Ranking antibody Fv variants against a START-like domain

The target is the START-like domain-containing protein from Candidatus Karelsulcia muelleri.

Target sequence (residues carry no prefix): MREKINFEFRMNSSIKILYNYISAPANMTEWFADNVIYLSNRYIFTWNGYEETCFLIKKKTDKYVRYRWEQDIDNLYYFELFLEKEKFTKNIYLIITDFAKKNEIEESKMWWENKIKILRKLLRL

Starting Fv (H: for heavy, L: for light, each numbered sequentially): VH: QVQLVQSGAEVKKPGSSVKVSCKASGGTDNKQGFHWVRQAPGQGLEWIGRIGPLLGIANYNQKFKGRATITADKSTSTAYMELSSLRSEDTAVYYCARIGRPNYGLLAYWGQGTLVTVSS VL: QIQLTQSPSSLSASVGDRVTITCSASSSVFFLYWYQQKPGKAPKAWIYYNKFLESGVPSRFSGSGSGTDYTLTISSLQPEDFATYYCQQDYKLPWTFGGGTKVEIK

This is the structural model for those sequences.
């Protein structure tokens, strides 16, 4: 029984650059996973010798990508990376939607925060 | 329950090779790879390398590159670590291990260890 | 490669004592792990991701830290806690472990 959670991160980079980093295997290999391969309509992510299949279930270029783990194929859970430019300030935000059990929310938040720290360092933000 | 069962202790001469096996059973996931870690007597832990189960991609600690070879047999859920050109300082307990979660490099499952003794 | 320096290398303590073990990295890491090892046994996963306890680990254990400096604390040492503790990083290959901290009965 997982709850929907959201995290917002201000990113001082362009929408086009950021979209590549949330969608393209070569760019995702730089921060999200140790290796990312797109094969037969699937993403294969590798972490620490562990390989996980992930489906791209929805996308909109320069806006968002929504992924679903293979283990969640029979339920509604997903994770999503969404880019938004704030109208007033023109600040660009990366909004992450994920699902976690109540007792795992802090762990999930720390995990995403650390991945975003890696991405920011990579992009010199 | 995941279990990792390793091959038995070995006594080897300097300059020879050893091949240690590690069989995974119970709750085994075809997505899980294998790691190898060693521990010399009275010493700390040293990561040797890892292999993924499907893509066969191996990574090695450069200290062992050229001497260590890690392979896996998907059909038997067995990984192997071969170390060549053995020296006395290679005397250690060799462990296979697996992560528990894909996002964390925490080795949650460990084999019982295989003592490899290198002596003249 | 990233060196992990544990301090102290050994300590003697009495049951009920508060024990603190440090792990210092030569450059920043993001995820830090701890293992407990008893003589003749394989290491056991103990603390992951700096501060989260593995299942079955008593609540008297805690982990903290960020960047280069991390600690493992035992709030009230129990007889079963006498062991060697290792930290480990997975941020850069090769994975490295600290040299260990042996906790002994005083």
């Amino acid at each position: 029984m997982r709850e929907k959670i959201n995290f917002e991160f201000r990113m001082n980079s362009s929408i086009k650059i950021l979209y590549n980093y949330i969608s393209a295997p070569a760019n995702m290999t730089e921060w999200f996973a140790d290796n990312v391969i797109y094969l037969s309509n699937r993403y294969i992510f590798t972490w620490n010798g562990y390989e996980e299949t992930c489906f791209l279930i929805k996308k909109k270029t320069d806006k968002y990508v929504r992924y679903r783990w293979e283990q969640d194929i029979d339920n509604l859970y997903y994770f999503e990376l969404f880019l938004e430019k704030e109208k007033f300030t023109k600040n660009i935000y990366l909004i992450i939607t994920d699902f976690a059990k109540k007792n795992e929310i802090e762990e999930s938040k720390m995990w995403w925060e650390n991945k975003i720290k890696i991405l920011r360092k990579l992009l010199r933000l | 329950q995941v279990q990792l069962v390793q091959s038995g202790a070995e006594v080897k001469k300097p300059g020879s090779s050893v091949k240690v096996s590690c069989k995974a059973s119970g709750g085994t996931d075809n997505k899980q790879g294998f790691h190898w870690v060693r521990q010399a007597p009275g010493q700390g832990l040293e990561w040797i390398g890892r292999i993924g189960p499907l893509l066969g991609i191996a990574n090695y600690n450069q200290k062992f590159k050229g001497r260590a070879t890690i392979t896996a047999d998907k059909s038997t859920s067995t990984a192997y670590m071969e170390l060549s050109s053995l020296r006395s300082e290679d005397t250690a307990v060799y462990y296979c291990a697996r992560i528990g979660r894909p996002n964390y490099g925490l080795l949650a499952y460990w084999g019982q260890g295989t003592l490899v003794t290198v002596s003249s | 490669q990233i060196q992990l320096t544990q301090s102290p290398s050994s300590l003697s303590a009495s049951v009920g004592d508060r024990v603190t073990i440090t792990c210092s990295a030569s450059s920043s890491v993001f995820f830090l792990y701890w293992y407990q090892q008893k003589p003749g046994k394989a290491p056991k996963a103990w603390i992951y991701y700096n501060k989260f306890l593995e299942s079955g680990v008593p609540s008297r254990f805690s982990g903290s830290g960020s960047g280069t400096d991390y600690t493992l604390t035992i709030s009230s040492l129990q007889p079963e806690d006498f062991a060697t503790y290792y930290c480990q990083q997975d941020y850069k290959l090769p994975w490295t472990f600290g040299g260990g901290t042996k906790v002994e009965i005083k």

All structures and outcomes here are computed rather than measured, with each effect read from a comparison of predicted interfaces.

1. The first round is L:Y91E in CDR-L3, where the tyrosine rests against target Ile118. The variant ranks better than the start and becomes the current lead. L:Glu91 forms a salt bridge with Lys117, while L:Phe30 and L:Phe31 pick up contacts with Glu113 and Met110 on the same helix. H:Leu55 loses a backbone hydrogen bond and H:Tyr104 some packing, so the charge pair and extra helix contacts probably outweigh those costs.

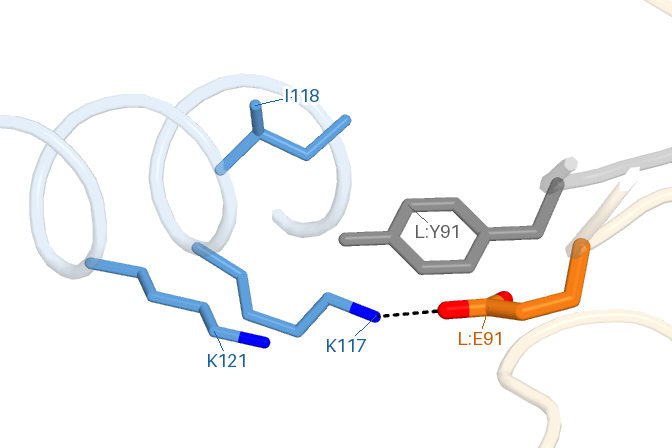
L:Y91E beside Lys117, Ile118 and Lys121, with the old side chain gray, the new one orange and target residues blue. Dashes in these pictures mark polar contacts in a single prediction; the text goes by what most predictions agree on, which may be fewer bonds.

2. L:Y48H changes a framework tyrosine that lies against Glu107 and hydrogen-bonds to it. The predicted loss is large. The variant cannot be placed confidently on the target, so there are no new contacts to read. Histidine can also make hydrogen bonds, but it may be too short to stand in for the tyrosine hydroxyl.

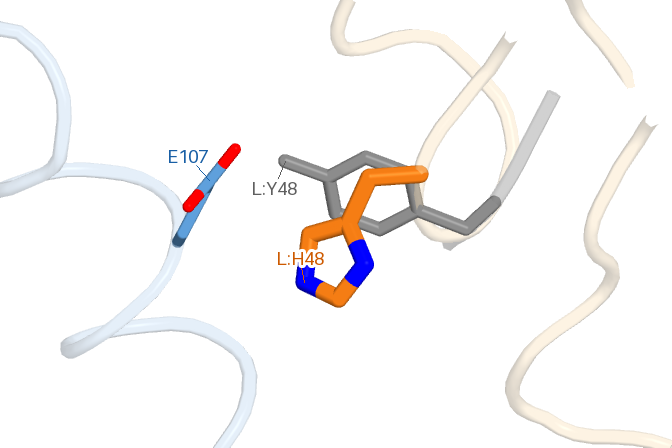
L:Y48H with target Glu107.

3. Next is H:L55E + L:K51R + L:F52Y. H:Leu55 in CDR-H2 touches Ile37; in CDR-L2, L:Lys51 pairs with Glu106 and L:Phe52 lies across Glu106, Glu107 and Met110. This combination ranks far worse than the current lead and gives no reliable binding geometry. A carboxylate near hydrophobic Ile37 and acidic Glu51 is a plausible problem, though either light-chain mutation could also be responsible.

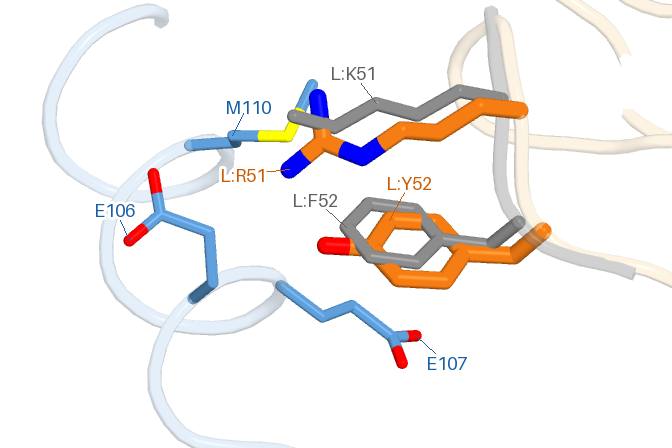
L:K51R + L:F52Y with target Glu106, Glu107 and Met110.

4. H:K31N + H:I99F + L:Y48H spans both chains. H:Lys31 in CDR-H1 touches Tyr50, bonds backbone to backbone with Glu51 and forms a salt bridge with Glu52. H:Ile99 in CDR-H3 sits against Asn48 and Tyr50, and L:Tyr48 holds Glu107. The result is a large predicted loss, again without a trustworthy complex. L:Y48H does that by itself, so the round says little about the heavy-chain mutations.

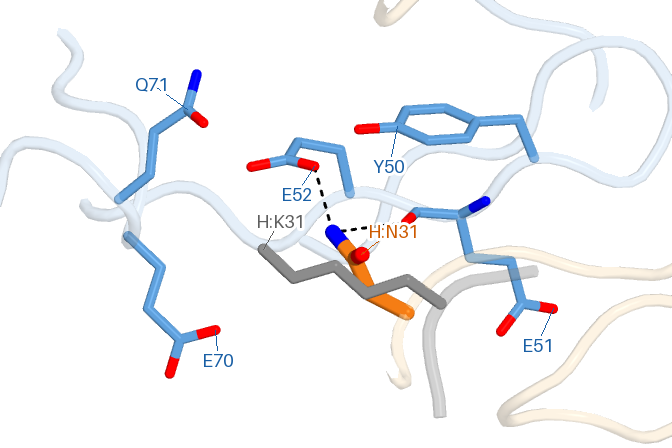
H:K31N with target residues including Tyr50, Glu51 and Glu52.

5. H:P53L + H:N103T replaces a CDR-H2 proline touching Glu51 and a CDR-H3 asparagine touching Trp111. The pair ranks better and joins L:Y91E in the current lead. The backbones of H:Leu53 and H:Leu55 now hydrogen-bond to Glu51, H:Thr103 stays against Trp111, and H:Arg101 gains a salt bridge with Glu104. Replacing proline frees a backbone NH, which plausibly helps the loop hold a carboxylate, but the two mutations are not tested separately.

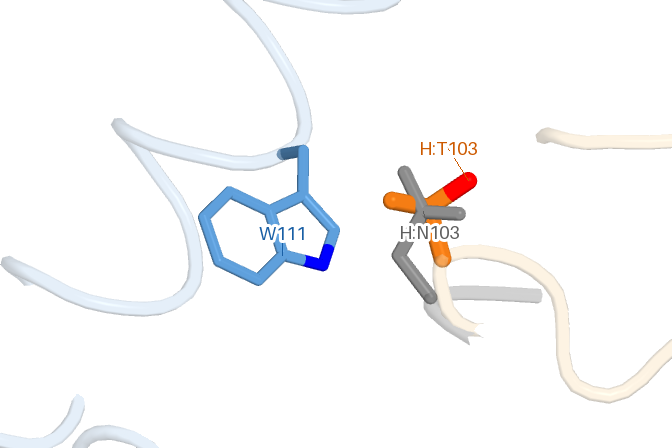
H:N103T with target Trp111.

6. H:N30D + H:T103N alters a CDR-H1 asparagine that only grazes Glu51 and reverts the threonine lying on Trp111. It ranks worse. H:Asp30 makes no stable contact, H:Asn103 still meets Trp111, and the lead's hydrogen bond from the H:Pro102 backbone to Asn48 disappears. Threonine may suit the site better, or the added negative charge may be unwelcome near Glu51 and Glu52.

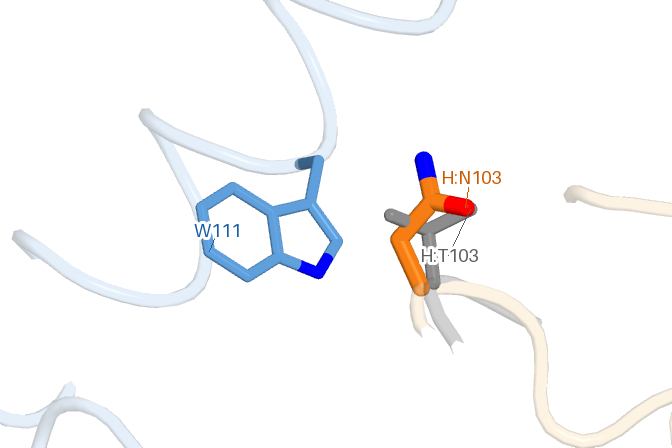
H:T103N with target Trp111.

7. H:P102L replaces the CDR-H3 proline that nestles against Trp47 and Tyr50 and makes that bond to Asn48. The ranking is essentially unchanged, and the current lead keeps proline. H:Leu102 touches Glu104 instead, while H:Tyr104 takes over Trp47 and Tyr50. H:Arg101 trades its salt bridge for contact with Tyr50, and H:Thr103 leaves Trp111. The loop seems to find another arrangement of similar value.

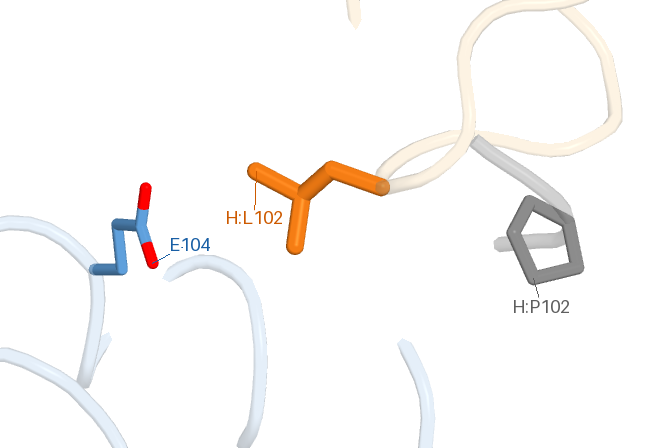
H:P102L with target Glu104, the old binder overlaid on the new pose.

8. H:G105Q adds a side chain at a CDR-H3 glycine that just brushes Asn48. This is a predicted loss. H:Gln105 does pack against Asn48, but the H:Pro102 bond to that residue goes. Glycine's small size or backbone freedom may help the loop settle here.

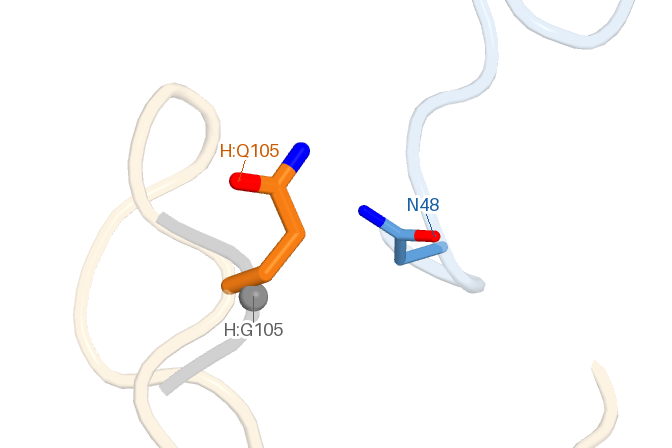
H:G105Q with target Asn48.

9. L:E54D shortens a CDR-L2 glutamate that has no consistent contact with the target. The variant ranks about level with the current lead and is not kept. L:Asp54 also stays out of contact, which probably explains why a swap that preserves the charge matters so little.

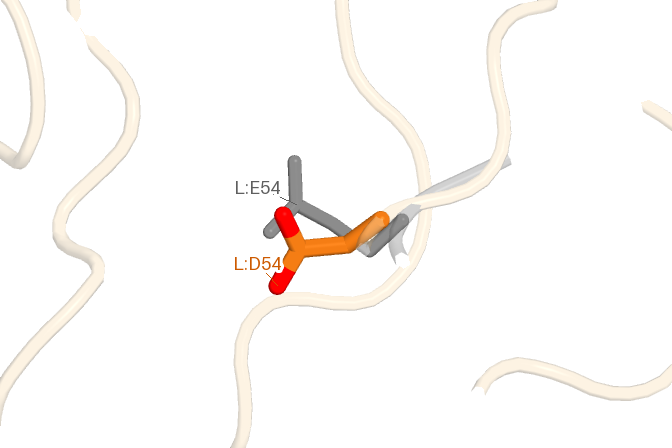
L:E54D, with no target residue near enough to draw.

10. H:G52H + H:T103V changes a CDR-H2 glycine lightly touching Gly49 and Glu51, along with the threonine on Trp111. Together they rank worse. H:His52 meets Thr46 and Gly49, H:Val103 keeps the Trp111 contact, and the H:Pro102 bond to Asn48 is lost. Valine is close to threonine in shape, so the missing hydroxyl and crowding by histidine are both candidate causes.

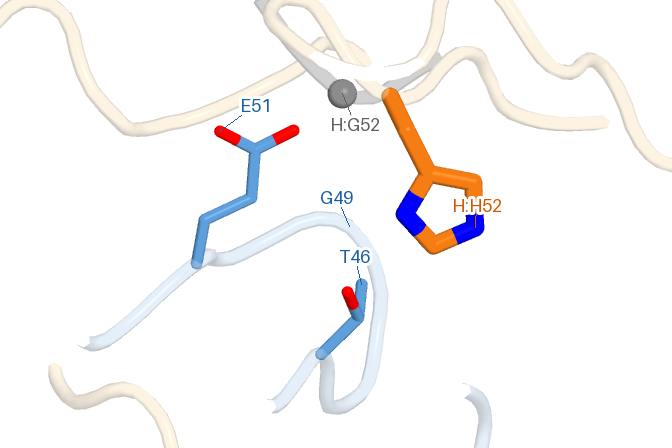
H:G52H with target Thr46, Gly49 and Glu51.

11. In H:R101Y + L:F31H + L:Y49W, the old CDR-H3 arginine pairs with Glu104, the CDR-L1 phenylalanine touches Met110 and Asn114, and the CDR-L2 tyrosine covers Glu107, Met110 and Trp111. A large predicted loss follows, with no dependable placement of the Fv. Removing a charge while changing two rings against the helix may be too disruptive, but the blame cannot be divided.

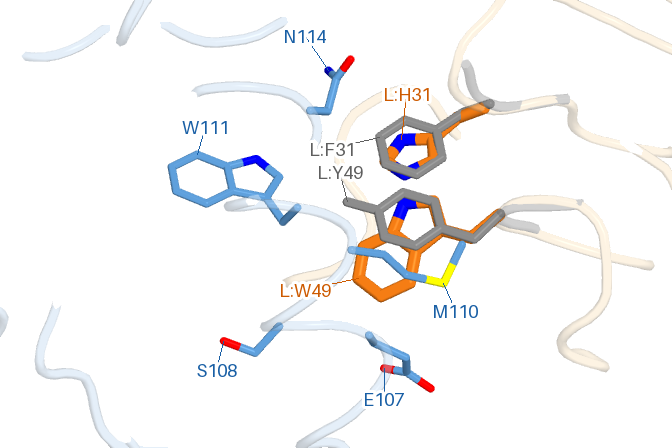
L:F31H + L:Y49W overlaid on the earlier design's pose, near target Glu107, Met110, Trp111 and Asn114.

12. L:F52V replaces the CDR-L2 ring lying over Glu106, Glu107 and Met110. It ranks far worse. L:Val52 has no lasting contact, the neighboring L:Lys51 loses its salt bridge with Glu106, and the H:Pro102 bond to Asn48 goes too. Valine is hydrophobic but apparently too short to reach the helix, and the ring may also help hold its neighbor in position.

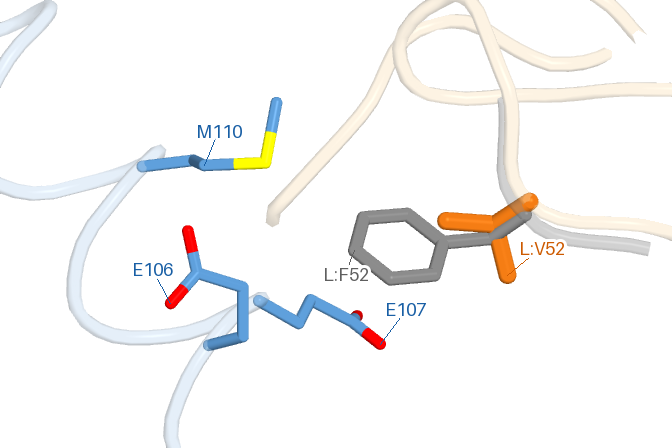
L:F52V with target Glu106, Glu107 and Met110.

13. H:Q32A + H:L54R + H:G100A puts one mutation in each heavy-chain CDR. H:Gln32 touches Tyr50, H:Leu54 contacts Ile44 and Glu51 with a backbone bond to the latter, and H:Gly100 has no regular partner. This is a predicted gain, and all three enter the current lead. H:Ala32 still meets Tyr50, H:Ala100 grazes it, and H:Arg54 retains the packing and backbone bond to Glu51. Arginine may complement this acidic strand, though no salt bridge appears, and the contacts do not clearly explain the gain. The H:Pro102 bond to Asn48 is lost here as well, so its absence alone is a weak explanation for earlier losses.

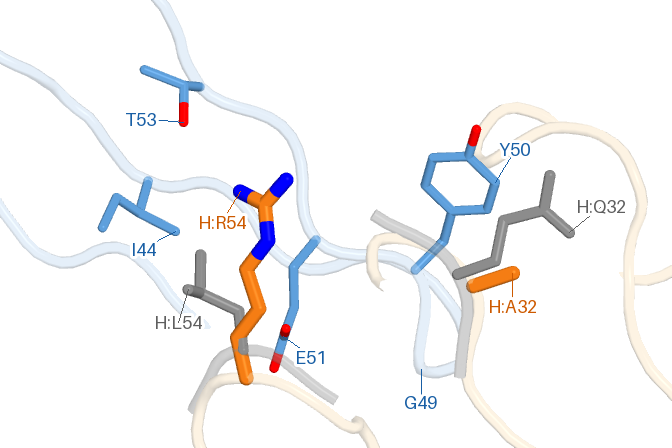
H:Q32A + H:L54R with target residues including Ile44, Tyr50 and Glu51.

14. H:G56R + H:I99L + L:Y48K changes a CDR-H2 glycine at the edge of Glu51, the isoleucine against Asn48 and Tyr50, and the framework tyrosine on Glu107. The variant ranks far worse. H:Arg56 and H:Leu99 keep much the same contacts, and L:Lys48 forms a salt bridge with Glu107. CDR-H3 gains contacts with Glu52, Glu107 and Trp111, while L:Tyr49 loses Met110. Taken with round 2, this suggests that a polar partner for Glu107 cannot replace the tyrosine's shape, although the heavy-chain mutations may contribute.

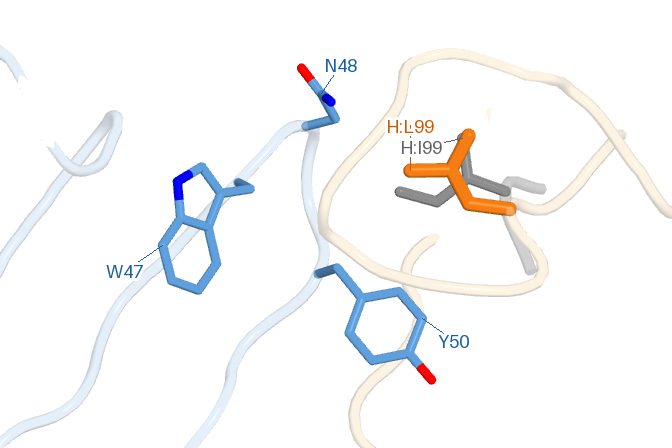
H:I99L with target Trp47, Asn48 and Tyr50.

The best design overall comes from round 13 and carries L:Y91E + H:P53L + H:N103T + H:Q32A + H:L54R + H:G100A. It ranks far better than the start, and its interface is predicted with confidence.

Final Fv: VH: QVQLVQSGAEVKKPGSSVKVSCKASGGTDNKAGFHWVRQAPGQGLEWIGRIGLRLGIANYNQKFKGRATITADKSTSTAYMELSSLRSEDTAVYYCARIARPTYGLLAYWGQGTLVTVSS VL: QIQLTQSPSSLSASVGDRVTITCSASSSVFFLYWYQQKPGKAPKAWIYYNKFLESGVPSRFSGSGSGTDYTLTISSLQPEDFATYYCQQDEKLPWTFGGGTKVEIK

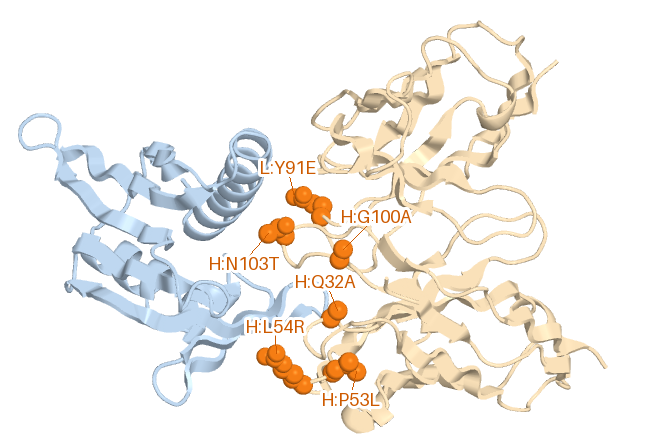
The whole final complex, with the target pale blue, the binder pale orange and side chains that differ from the start as orange spheres.

Along the target helix, the predictions favor aromatic side chains flanked by complementary charges. L:Tyr48 and L:Phe52 have the clearest support from single mutations, and L:Phe30, L:Phe31 and L:Tyr49 extend the ring contacts. Around them, L:Lys51 pairs with Glu106, H:Arg101 with Glu104 and L:Glu91 with Lys117. Threonine at H:103 appears to suit Trp111, though it is only tested in combinations.

At the loop and strand from Asn48 to Glu52, the favored design uses backbone hydrogen bonds from CDR-H1 and CDR-H2, with leucine in place of proline at H:53. H:Lys31 and H:Arg50 supply positive partners for Glu52 and Asp34, and hydrophobic H:Ile99 covers Asn48 and Tyr50. H:102 tolerates leucine, and L:54 tolerates aspartate.

The predictions argue against shrinking or removing the rings at L:48 and L:52, and against bulk at H:Gly105. More tentatively, they disfavor bulk at H:Gly52 and new acidic residues near Glu51. An added contact, even a salt bridge, does not by itself make a predicted gain.